Mutations in a minibinder modelled against a peptidyl-prolyl cis-trans isomerase

The binder covered a surface of peptidyl-prolyl cis-trans isomerase made up of an aromatic hollow, glycine-rich loops and a charged rim. Nothing was measured in a laboratory, and all structures and outcomes were computed.

Target sequence: MAMTTTASGLQYEDTTPGNGEEAKAGQNVSVHYTGWLYNDGVQGAKFDSSRDRNSPFDFSLGAGMVIKGWDEGVQGMKIGGHRTLVIPANLGYGARGAGGVIPPNATLKFDVELIKIGR

Starting binder sequence: LKELFKVLRSVEEPDPIAIRLIFRLMIRLFVREKGDRSYEGTKKYGKEILRFILENWDEFREITKDHRITKEKVEKLLSQAVELVYKEFNQ

Predicted complex (target, then binder):
């Protein structure tokens, strides 16, 4: 299976298609995710996972509350779906990174499962 | 604790995930410096960070305003960071 690259440079691939309501900007969504550093096509260290906390992560989609790659990449997922996102630094944490855990100019890989769409 | 705001200001996108990573870093440093990796000790470090943020809320909100982080969200992120650091040192 080949990843899709959007005009912004985001890459994504649905690893499991969902069956339900489709996530759209303006909605509150709940996801499970795992994130890794991603260097030249090689998956690196895991830096975060909602599954390690046994708690889905809730956010308002398209509202700028999360990195740009998430606001773009989660749109169009259906409930129960699993999507892999490969996020270039300009859609992630940029040239500054985050707290020494995300290095400067890091490409990120996320596996995202859409759990629910809230009201 | 003044270093917390310097680190937060250094992040281009201080969203909830980045903030929690920074909280984990700060708590991890407390554990290493003070040497108390018990659950109660780790929880105490989280409460100290929370108290500092609430006492300086206007500055914290200014730093994170684009991501609309509420006091309730900060409490949740810190609680999660405490649990993760405790697990990290006691696996």
């Amino acid at each position: 299976m080949a990843m899709t690259t959007t005009a912004s440079g985001l890459q994504y691939e649905d690893t499991t298609p969902g069956n339900g309501e489709e996530a759209k900007a303006g909605q509150n969504v709940s996801v499970h995710y795992t994130g890794w550093l991603y260097n030249d096509g090689v998956q690196g260290a895991k830096f975060d996972s909602s599954r390690d906390r046994n708690s889905p992560f809730d956010f308002s989609l398209g509202a700028g509350m999360v990195i740009k790659g998430w606001d773009e990449g989660v749109q169009g997922m259906k409930i129960g779906g699993h999507r892999t996102l490969v996020i270039p630094a300009n859609l992630g944490y940029g040239a500054r990174g985050a707290g020494g855990v995300i290095p400067p100019n890091a490409t990120l890989k996320f596996d995202v499962e859409l759990i629910k769409i809230g009201r | 604790l003044k270093e917390l705001f310097k680190v937060l200001r250094s992040v281009e996108e201080p969203d909830p995930i980045a903030i929690r990573l920074i909280f984990r870093l700060m708590i991890r440093l407390f554990v290493r410096e003070k040497g108390d990796r018990s659950y109660e000790g780790t929880k105490k470090y989280g409460k100290e960070i929370l108290r500092f943020i609430l006492e300086n809320w206007d500055e914290f909100r200014e730093i994170t305003k684009d991501h609309r982080i509420t006091k309730e969200k900060v409490e949740k992120l810190l609680s999660q960071a405490v649990e993760l650091v405790y697990k990290e040192f006691n696996q």

In the 91-residue starting binder, helix 2 lay across the hollow, with Pro16 against target Phe57 and Ile17 against target Tyr33 and Trp70. Each design was built from, and compared with, the best so far, called the working design. Mutated residues always belong to the binder, and their contact partners to the target.

Design 1 combined Val11 to Ala, Arg61 to Glu and His67 to Phe. Val11 had rested on target Ala98, Arg61 had no stable partner, and His67 had hydrogen-bonded to the Gly64 and Met65 backbone. The predicted association seemed to improve, and all three mutations were kept. Phe67 packed against target Met65 and Val66, a plausible match for an aromatic ring. Binder Glu12 also gained hydrogen bonds to the Arg96 and Gly97 backbone, perhaps because the smaller Ala11 let its loop settle.

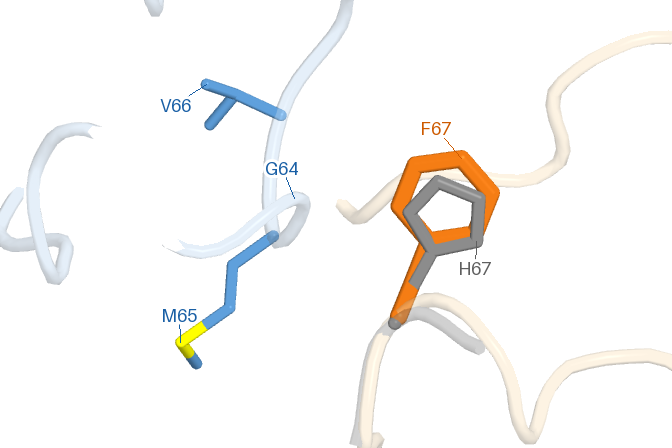
His67 to Phe beside target Gly64, Met65 and Val66, with the old side chain gray, the new one orange and the target blue. Each close-up shows one of several predicted models, with close polar atoms joined by dashes; the text follows the consensus of the predictions, so the two can differ.

Design 2 made Leu29 to Arg and Phe52 to Ala, at positions without steady target contact. Modelled in complex, the variant was seemingly a stronger binder, and it became the working design. Neither new residue engaged the target, so the contacts did not explain the gain.

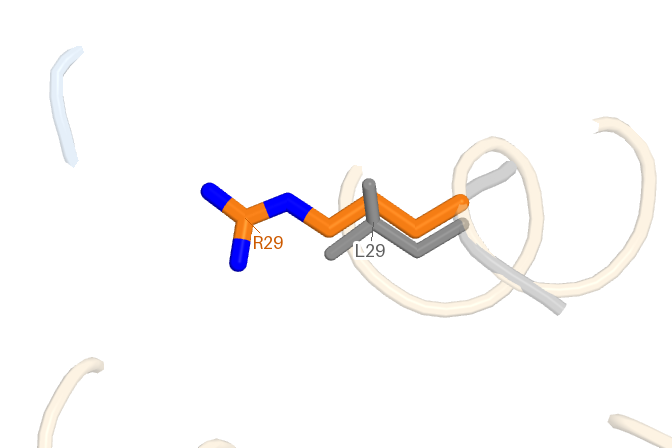
Leu29 to Arg, with no target residue near enough to be drawn.

Design 3 paired Ala11 to Asp with Leu21 to Asp. Ala11 in the loop had touched target Ala98, and Leu21 in helix 2 had packed against Phe47, Val101 and Ile102. If these mutations were made, the model indicated, binding would probably be severely compromised. No reliable complex emerged. The cost of burying a carboxylate in that hydrophobic cluster was a likely cause.

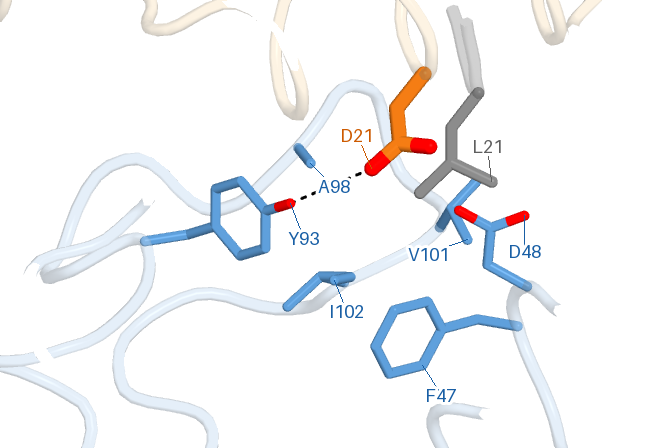
Leu21 to Asp among target Phe47, Val101 and Ile102.

Design 4 comprised Glu13 to Val, Asp15 to Val, Phe67 to Ile and Leu84 to Asp. Glu13 had touched target Tyr93, Asp15 had hydrogen-bonded to it, Phe67 had covered Met65 and Val66, and Leu84 had rested on Arg53. Against the working design, predicted binding was far weaker. Asp84 formed a salt bridge with Arg53, but Val15 could not hydrogen-bond to Tyr93 and Ile67 reached only Met65. Either loss may have contributed.

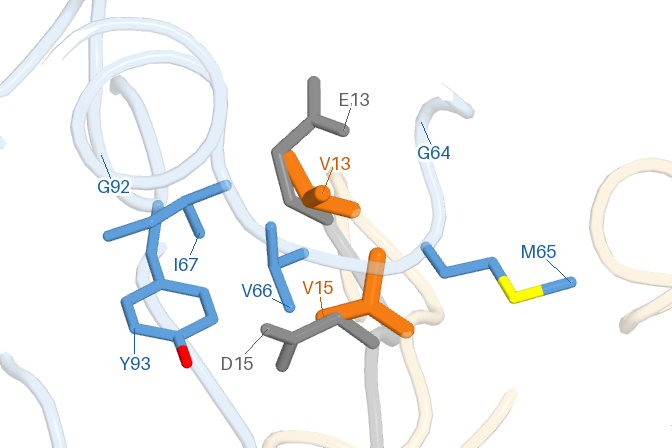
Asp15 to Val and Glu13 to Val near target Met65, Val66 and Tyr93.

Design 5 introduced Ala11 to Lys, Ala18 to Leu, Leu21 to Thr and Arg68 to Ile. The old residues had contacted, respectively, target Ala98, Tyr93, the Phe47 cluster, and Ala63 and Met65. With these applied, modelled binding was greatly reduced, leaving no trustworthy placement. Leu18 may have crowded Tyr93, while the short, polar Thr21 may have underfilled the cluster.

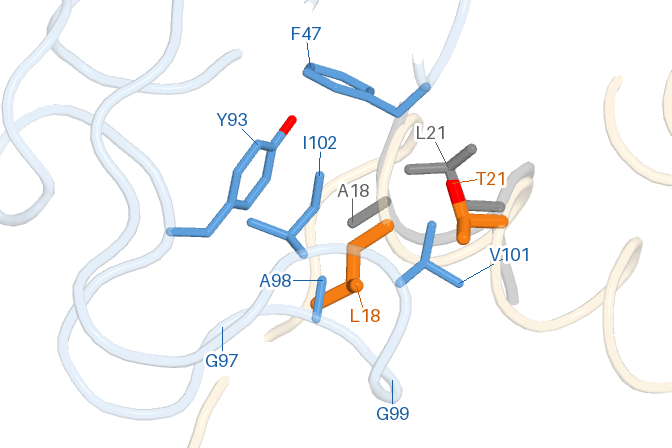
Leu21 to Thr and Ala18 to Leu, laid onto the earlier pose, near target Phe47, Tyr93 and Ile102.

Design 6 made Ser10 to Gln and Leu84 to Glu. The backbone of Ser10, in helix 1, had hydrogen-bonded to target Arg96, and Leu84, in helix 5, had leaned on Arg53. The computed association seemed to hold, and the mutations were not adopted. Gln10 only grazed the target loop. Glu84 paired with Arg53 but approached the like-charged Asp48, so gains and losses may have cancelled.

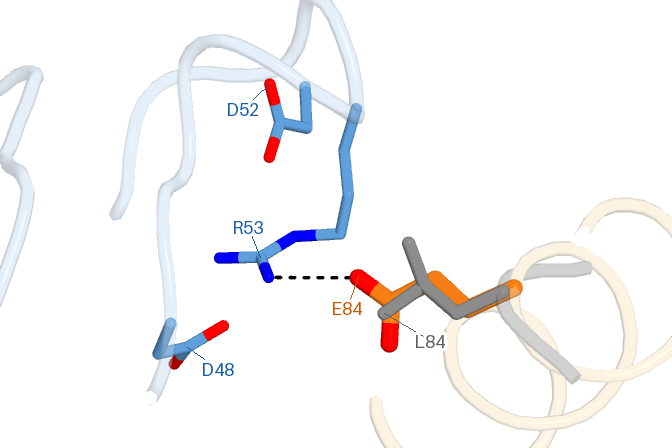
Leu84 to Glu near target Asp48, Asp52 and Arg53.

Design 7 combined Glu12 to Ala, Arg20 to Ala and Lys87 to His. Glu12 had hydrogen-bonded to the target backbone at Ala95 and Arg96, Arg20 had bonded to Tyr33 and Asp48, and Lys87 had brushed Asp52. The modelled variant was seemingly a weaker binder. Ala12 retained a main-chain bond to Gly97, but Ala20 and His87 had no lasting contacts. The missing side-chain bonds probably mattered.

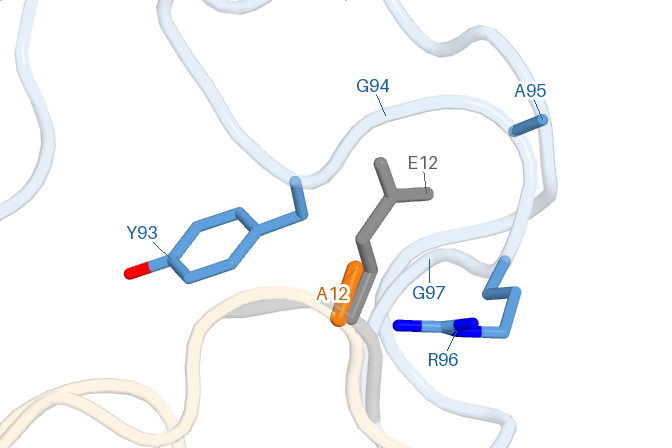
Glu12 to Ala beside target Gly94 through Gly97.

Design 8 paired Glu12 to Arg with Asp66 to Asn. Glu12 had lain along target Gly94 through Gly97, whereas Asp66 had scarcely reached Gly64. Were this pair introduced, binding would be expected to suffer badly. The complex could not be placed with confidence. Arginine cannot accept hydrogen bonds from backbone amides as a carboxylate does, and it may also have been repelled by target Arg96.

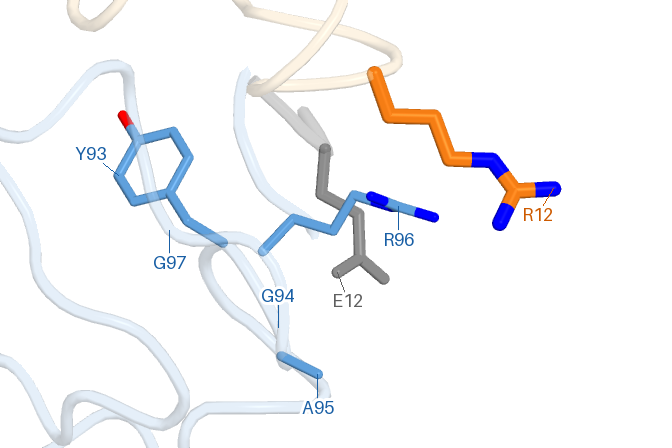
Glu12 to Arg beside target Ala95, Arg96 and Gly97.

Design 9 made Asp15 to Gly and Arg20 to Tyr. Asp15 had contacted target Val66 and Tyr93, and Arg20 had engaged Tyr33, Asp48 and Arg53. Relative to the working design, computed binding was weaker. Tyr20 packed against Asp48 and hydrogen-bonded to Arg53, but Gly15 had no steady partner. As in design 4, losing the aspartate's bond to Tyr93 was a plausible cause.

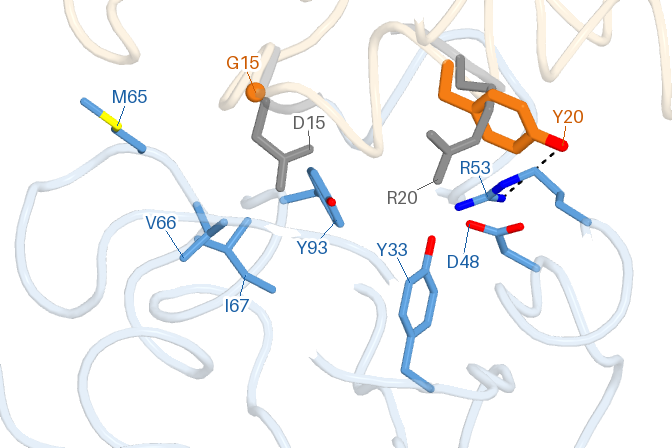
Arg20 to Tyr and Asp15 to Gly near target Asp48, Arg53, Val66 and Tyr93.

Design 10 comprised Ser10 to His, Pro16 to Met, Arg20 to Glu and Arg68 to Val. These positions had contacted, in order, target Arg96, Phe57, the Asp48 region, and Ala63 and Met65. With the set applied, predicted binding fell sharply, and no dependable arrangement was found. Glu20 may have repelled Asp48, and Met16 gave up a rigid ring suited to starting helix 2.

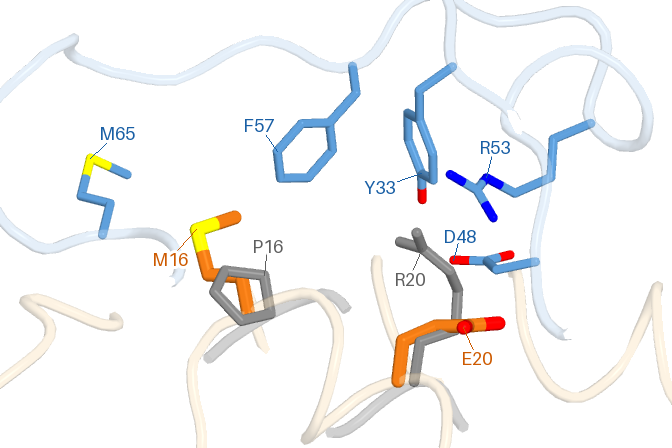
Arg20 to Glu and Pro16 to Met near target Asp48, Arg53 and Phe57.

Design 11 introduced Glu12 to Ile, Ala18 to Arg, Arg20 to Met and Leu21 to Gly. The original residues had met the target's Arg96 loop, Tyr93, Asp48 and the Phe47 cluster, respectively. The predicted association seemed to deteriorate greatly, with the binder's position left uncertain. Ile12 offered no side-chain hydrogen bonds, and Gly21 probably emptied the cluster and loosened the helix.

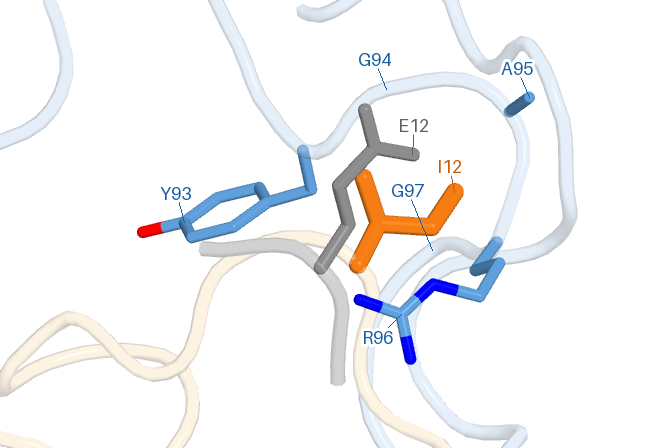
Glu12 to Ile, laid onto the earlier pose, beside target Gly94 through Gly97.

Design 12 combined Glu13 to Lys, Asp58 to Asn and Ala81 to Glu. Only Glu13 had a steady contact, against target Tyr93. The variant appeared to be a stronger binder in the model and became the working design. Lys13 still lay against Tyr93, suggesting that the contact needed no particular charge, while Glu81 grazed Arg53 and Asn58 made no contact. Binder Ser10 gained a hydrogen bond to the Gly99 backbone, and binder Arg20 lost its bonds to Tyr33 and Asp48. No single cause stood out.

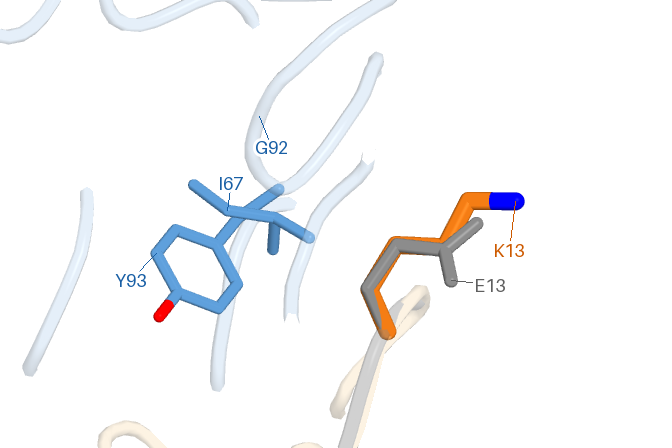
Glu13 to Lys near target Ile67, Gly92 and Tyr93.

Design 13 made Ile19 to Val, Arg51 to Asn, Gln80 to Glu and Lys87 to Arg. Of these, only Gln80 had steadily engaged the target, at Arg53 and Ser55. If all four were made, the predictions suggested, binding would probably be improved, and they were carried forward. Glu80 kept those contacts and added a salt bridge to Arg53, while Arg87 hydrogen-bonded to the Asp52 backbone. Binder Lys73 and Lys76 gained bonds to the target's Asp58 backbone and Ser55. This polar network along helix 5 likely contributed.

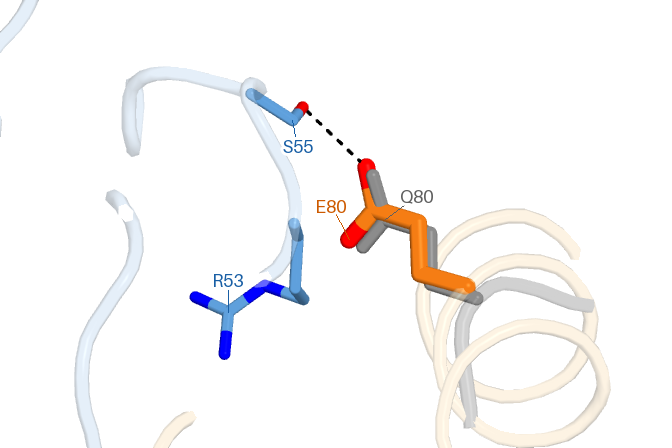
Gln80 to Glu beside target Arg53 and Ser55.

Design 14 comprised Asp15 to Ser, Ile17 to Arg, Phe67 to Leu and Glu80 to Ala. Asp15 had bonded to target Tyr93 and the Ile67 backbone, Ile17 had contacted Tyr33 and Trp70, Phe67 had covered Met65 and Val66, and Glu80 had paired with Arg53. Compared with the working design, modelled binding was much weaker. No credible complex resulted, perhaps because Arg17 forced a long, charged side chain into the aromatic hollow, although the other three mutations also altered contacting residues.

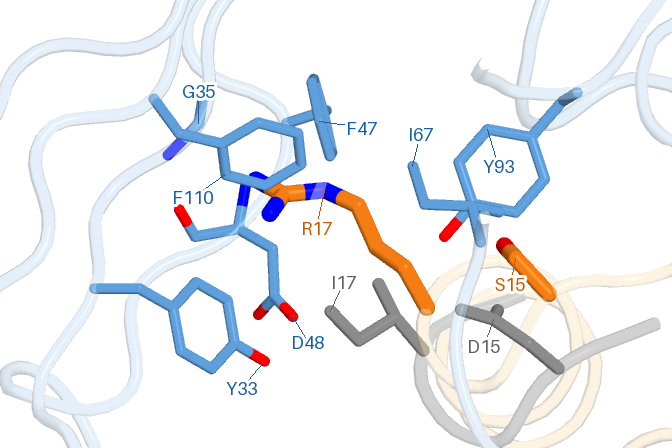
Ile17 to Arg and Asp15 to Ser, laid onto the earlier pose, near target Tyr33, Ile67 and Tyr93.

Design 15 introduced Asp66 to Phe, Glu81 to Gln and Arg87 to Leu. The first two positions had brushed target Gly64 and Arg53, and Arg87 had bonded to the Asp52 backbone. With these applied, expected binding was greatly reduced, and the binding geometry was unresolved. Leucine could not supply that bond, but such peripheral contacts hardly explained so large a drop.

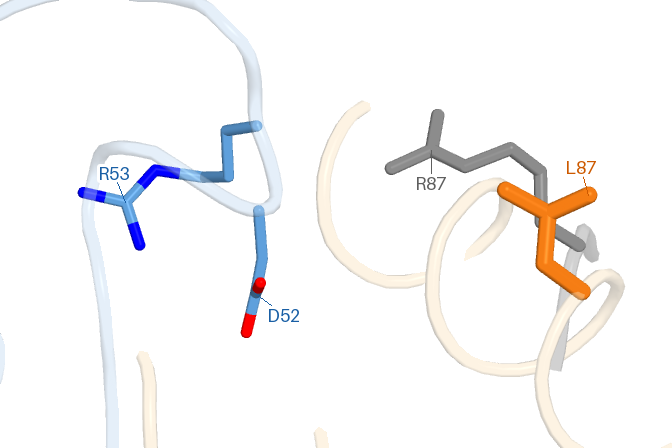
Arg87 to Leu near target Asp52 and Arg53.

Design 16 combined Ala18 to Arg, Leu21 to Ile, Arg68 to Lys and Glu81 to Asp. The old residues had touched target Tyr93, the Phe47 cluster, Ala63 and Met65, and, faintly, Arg53. The computed association seemed to worsen markedly, giving no reliable structure. Three mutations were conservative, which cast suspicion on the bulky Arg18 beside Tyr93, though the differently branched Ile21 might also have fitted poorly.

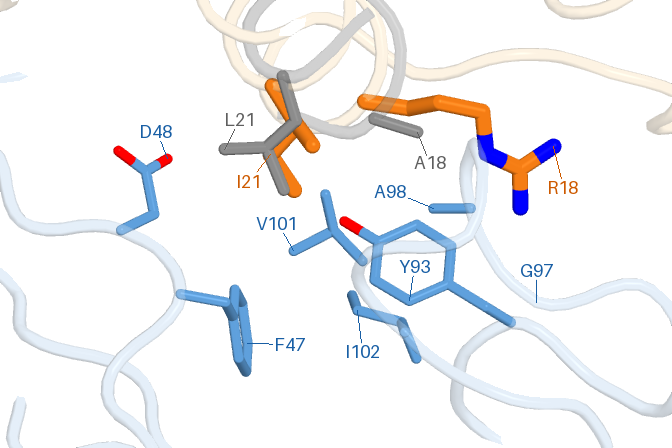
Leu21 to Ile and Ala18 to Arg near target Phe47, Tyr93 and Val101.

Design 17 made Ile22 to Phe, Arg24 to His, Phe67 to Met and Glu81 to Lys. Ile22 and Glu81 had grazed target Val101 and Arg53, Arg24 had bonded to Asp48 and the Phe47 backbone, and Phe67 had packed against Met65 and Val66. The modelled variant was seemingly a far weaker binder, without a convincing pose. His24 probably lacked the reach and charge to pair with Asp48, and Lys81 may have repelled Arg53.

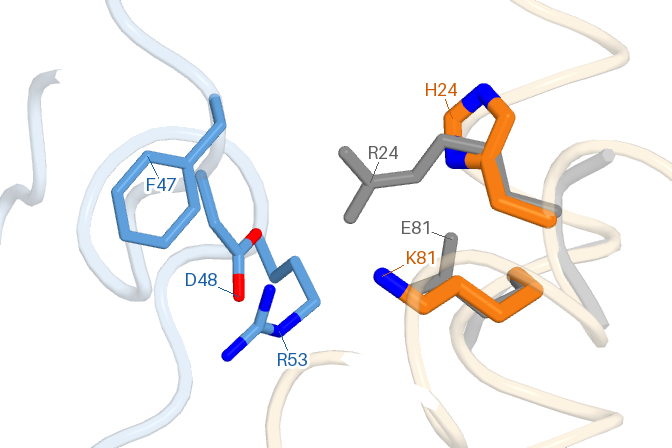
Arg24 to His and Glu81 to Lys, laid onto the earlier pose, near target Phe47, Asp48 and Arg53.

Design 18 comprised Glu12 to Asp, Arg20 to Gln, Leu21 to Tyr and Glu80 to Gln. Glu12 had gripped the target's Arg96 loop, Arg20 and Glu80 had contacted Arg53, and Leu21 had filled the Phe47 cluster. If these were made, binding would be predicted to be heavily compromised. The binder could not be confidently positioned. Asp12 may have been too short and Tyr21 too large, and Gln80 could not form a salt bridge.

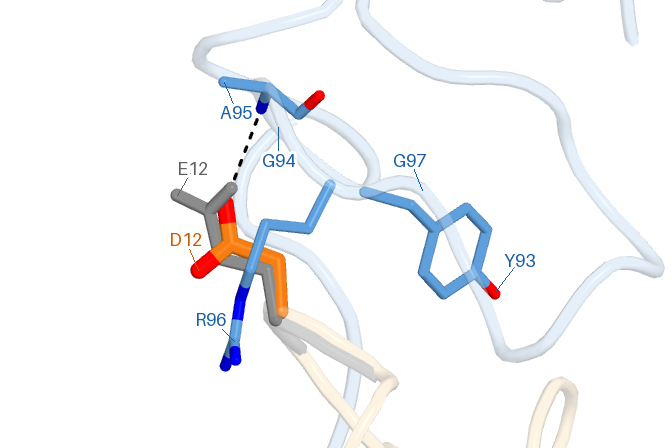
Glu12 to Asp beside target Gly94 through Gly97.

Design 19 paired Phe23 to Leu with Arg28 to Glu, at helix 2 positions lacking steady target contact. Against the working design, predicted binding was weaker. Neither replacement engaged the target, although binder Ser10 lost its bond to Gly99 and binder Ile22 packed there. The contacts offered no clear explanation.

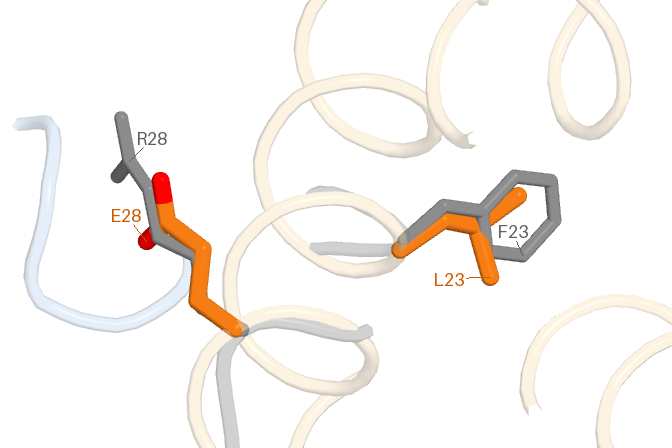
Phe23 to Leu and Arg28 to Glu, with no target residue near enough to be drawn.

Design 13, which also carried the mutations of designs 1, 2 and 12, was the best overall. Its interface was confidently modelled, and its predicted binding was far better than that of the starting binder.

Final binder sequence: LKELFKVLRSAEKPDPIAVRLIFRLMIRRFVREKGDRSYEGTKKYGKEILNAILENWNEFEEITKDFRITKEKVEKLLSEEVELVYREFNQ

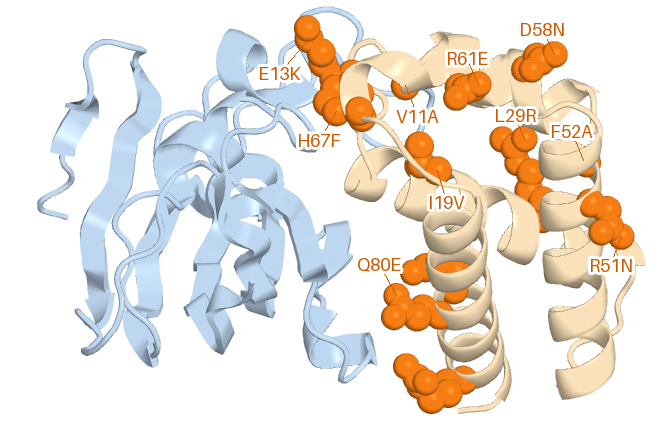
The final complex, with the target pale blue, the binder pale orange and side chains differing from the start as orange spheres.

Because mutations always came in groups, preferences at single positions remained inferences. The predictions favored a nonpolar binder core, with Pro16 on target Phe57, Ile17 against Tyr33 and Trp70, a small Ala18 beside Tyr93, and Leu21 among Phe47, Val101 and Ile102. Around it, they favored binder Glu12 on the Arg96 loop backbone, Asp15 bonded to Tyr93, and an aromatic Phe67 over Met65 and Val66. At the rim, the favored pairings were binder Arg24 with target Asp48, Glu80 with Arg53, and Arg68 and Arg87 with the target backbone. Designs that put charge at binder position 17 or 21, enlarged Ala18, or replaced Glu12, Asp15 or Leu21 were all predicted to bind less well, making these the changes to avoid.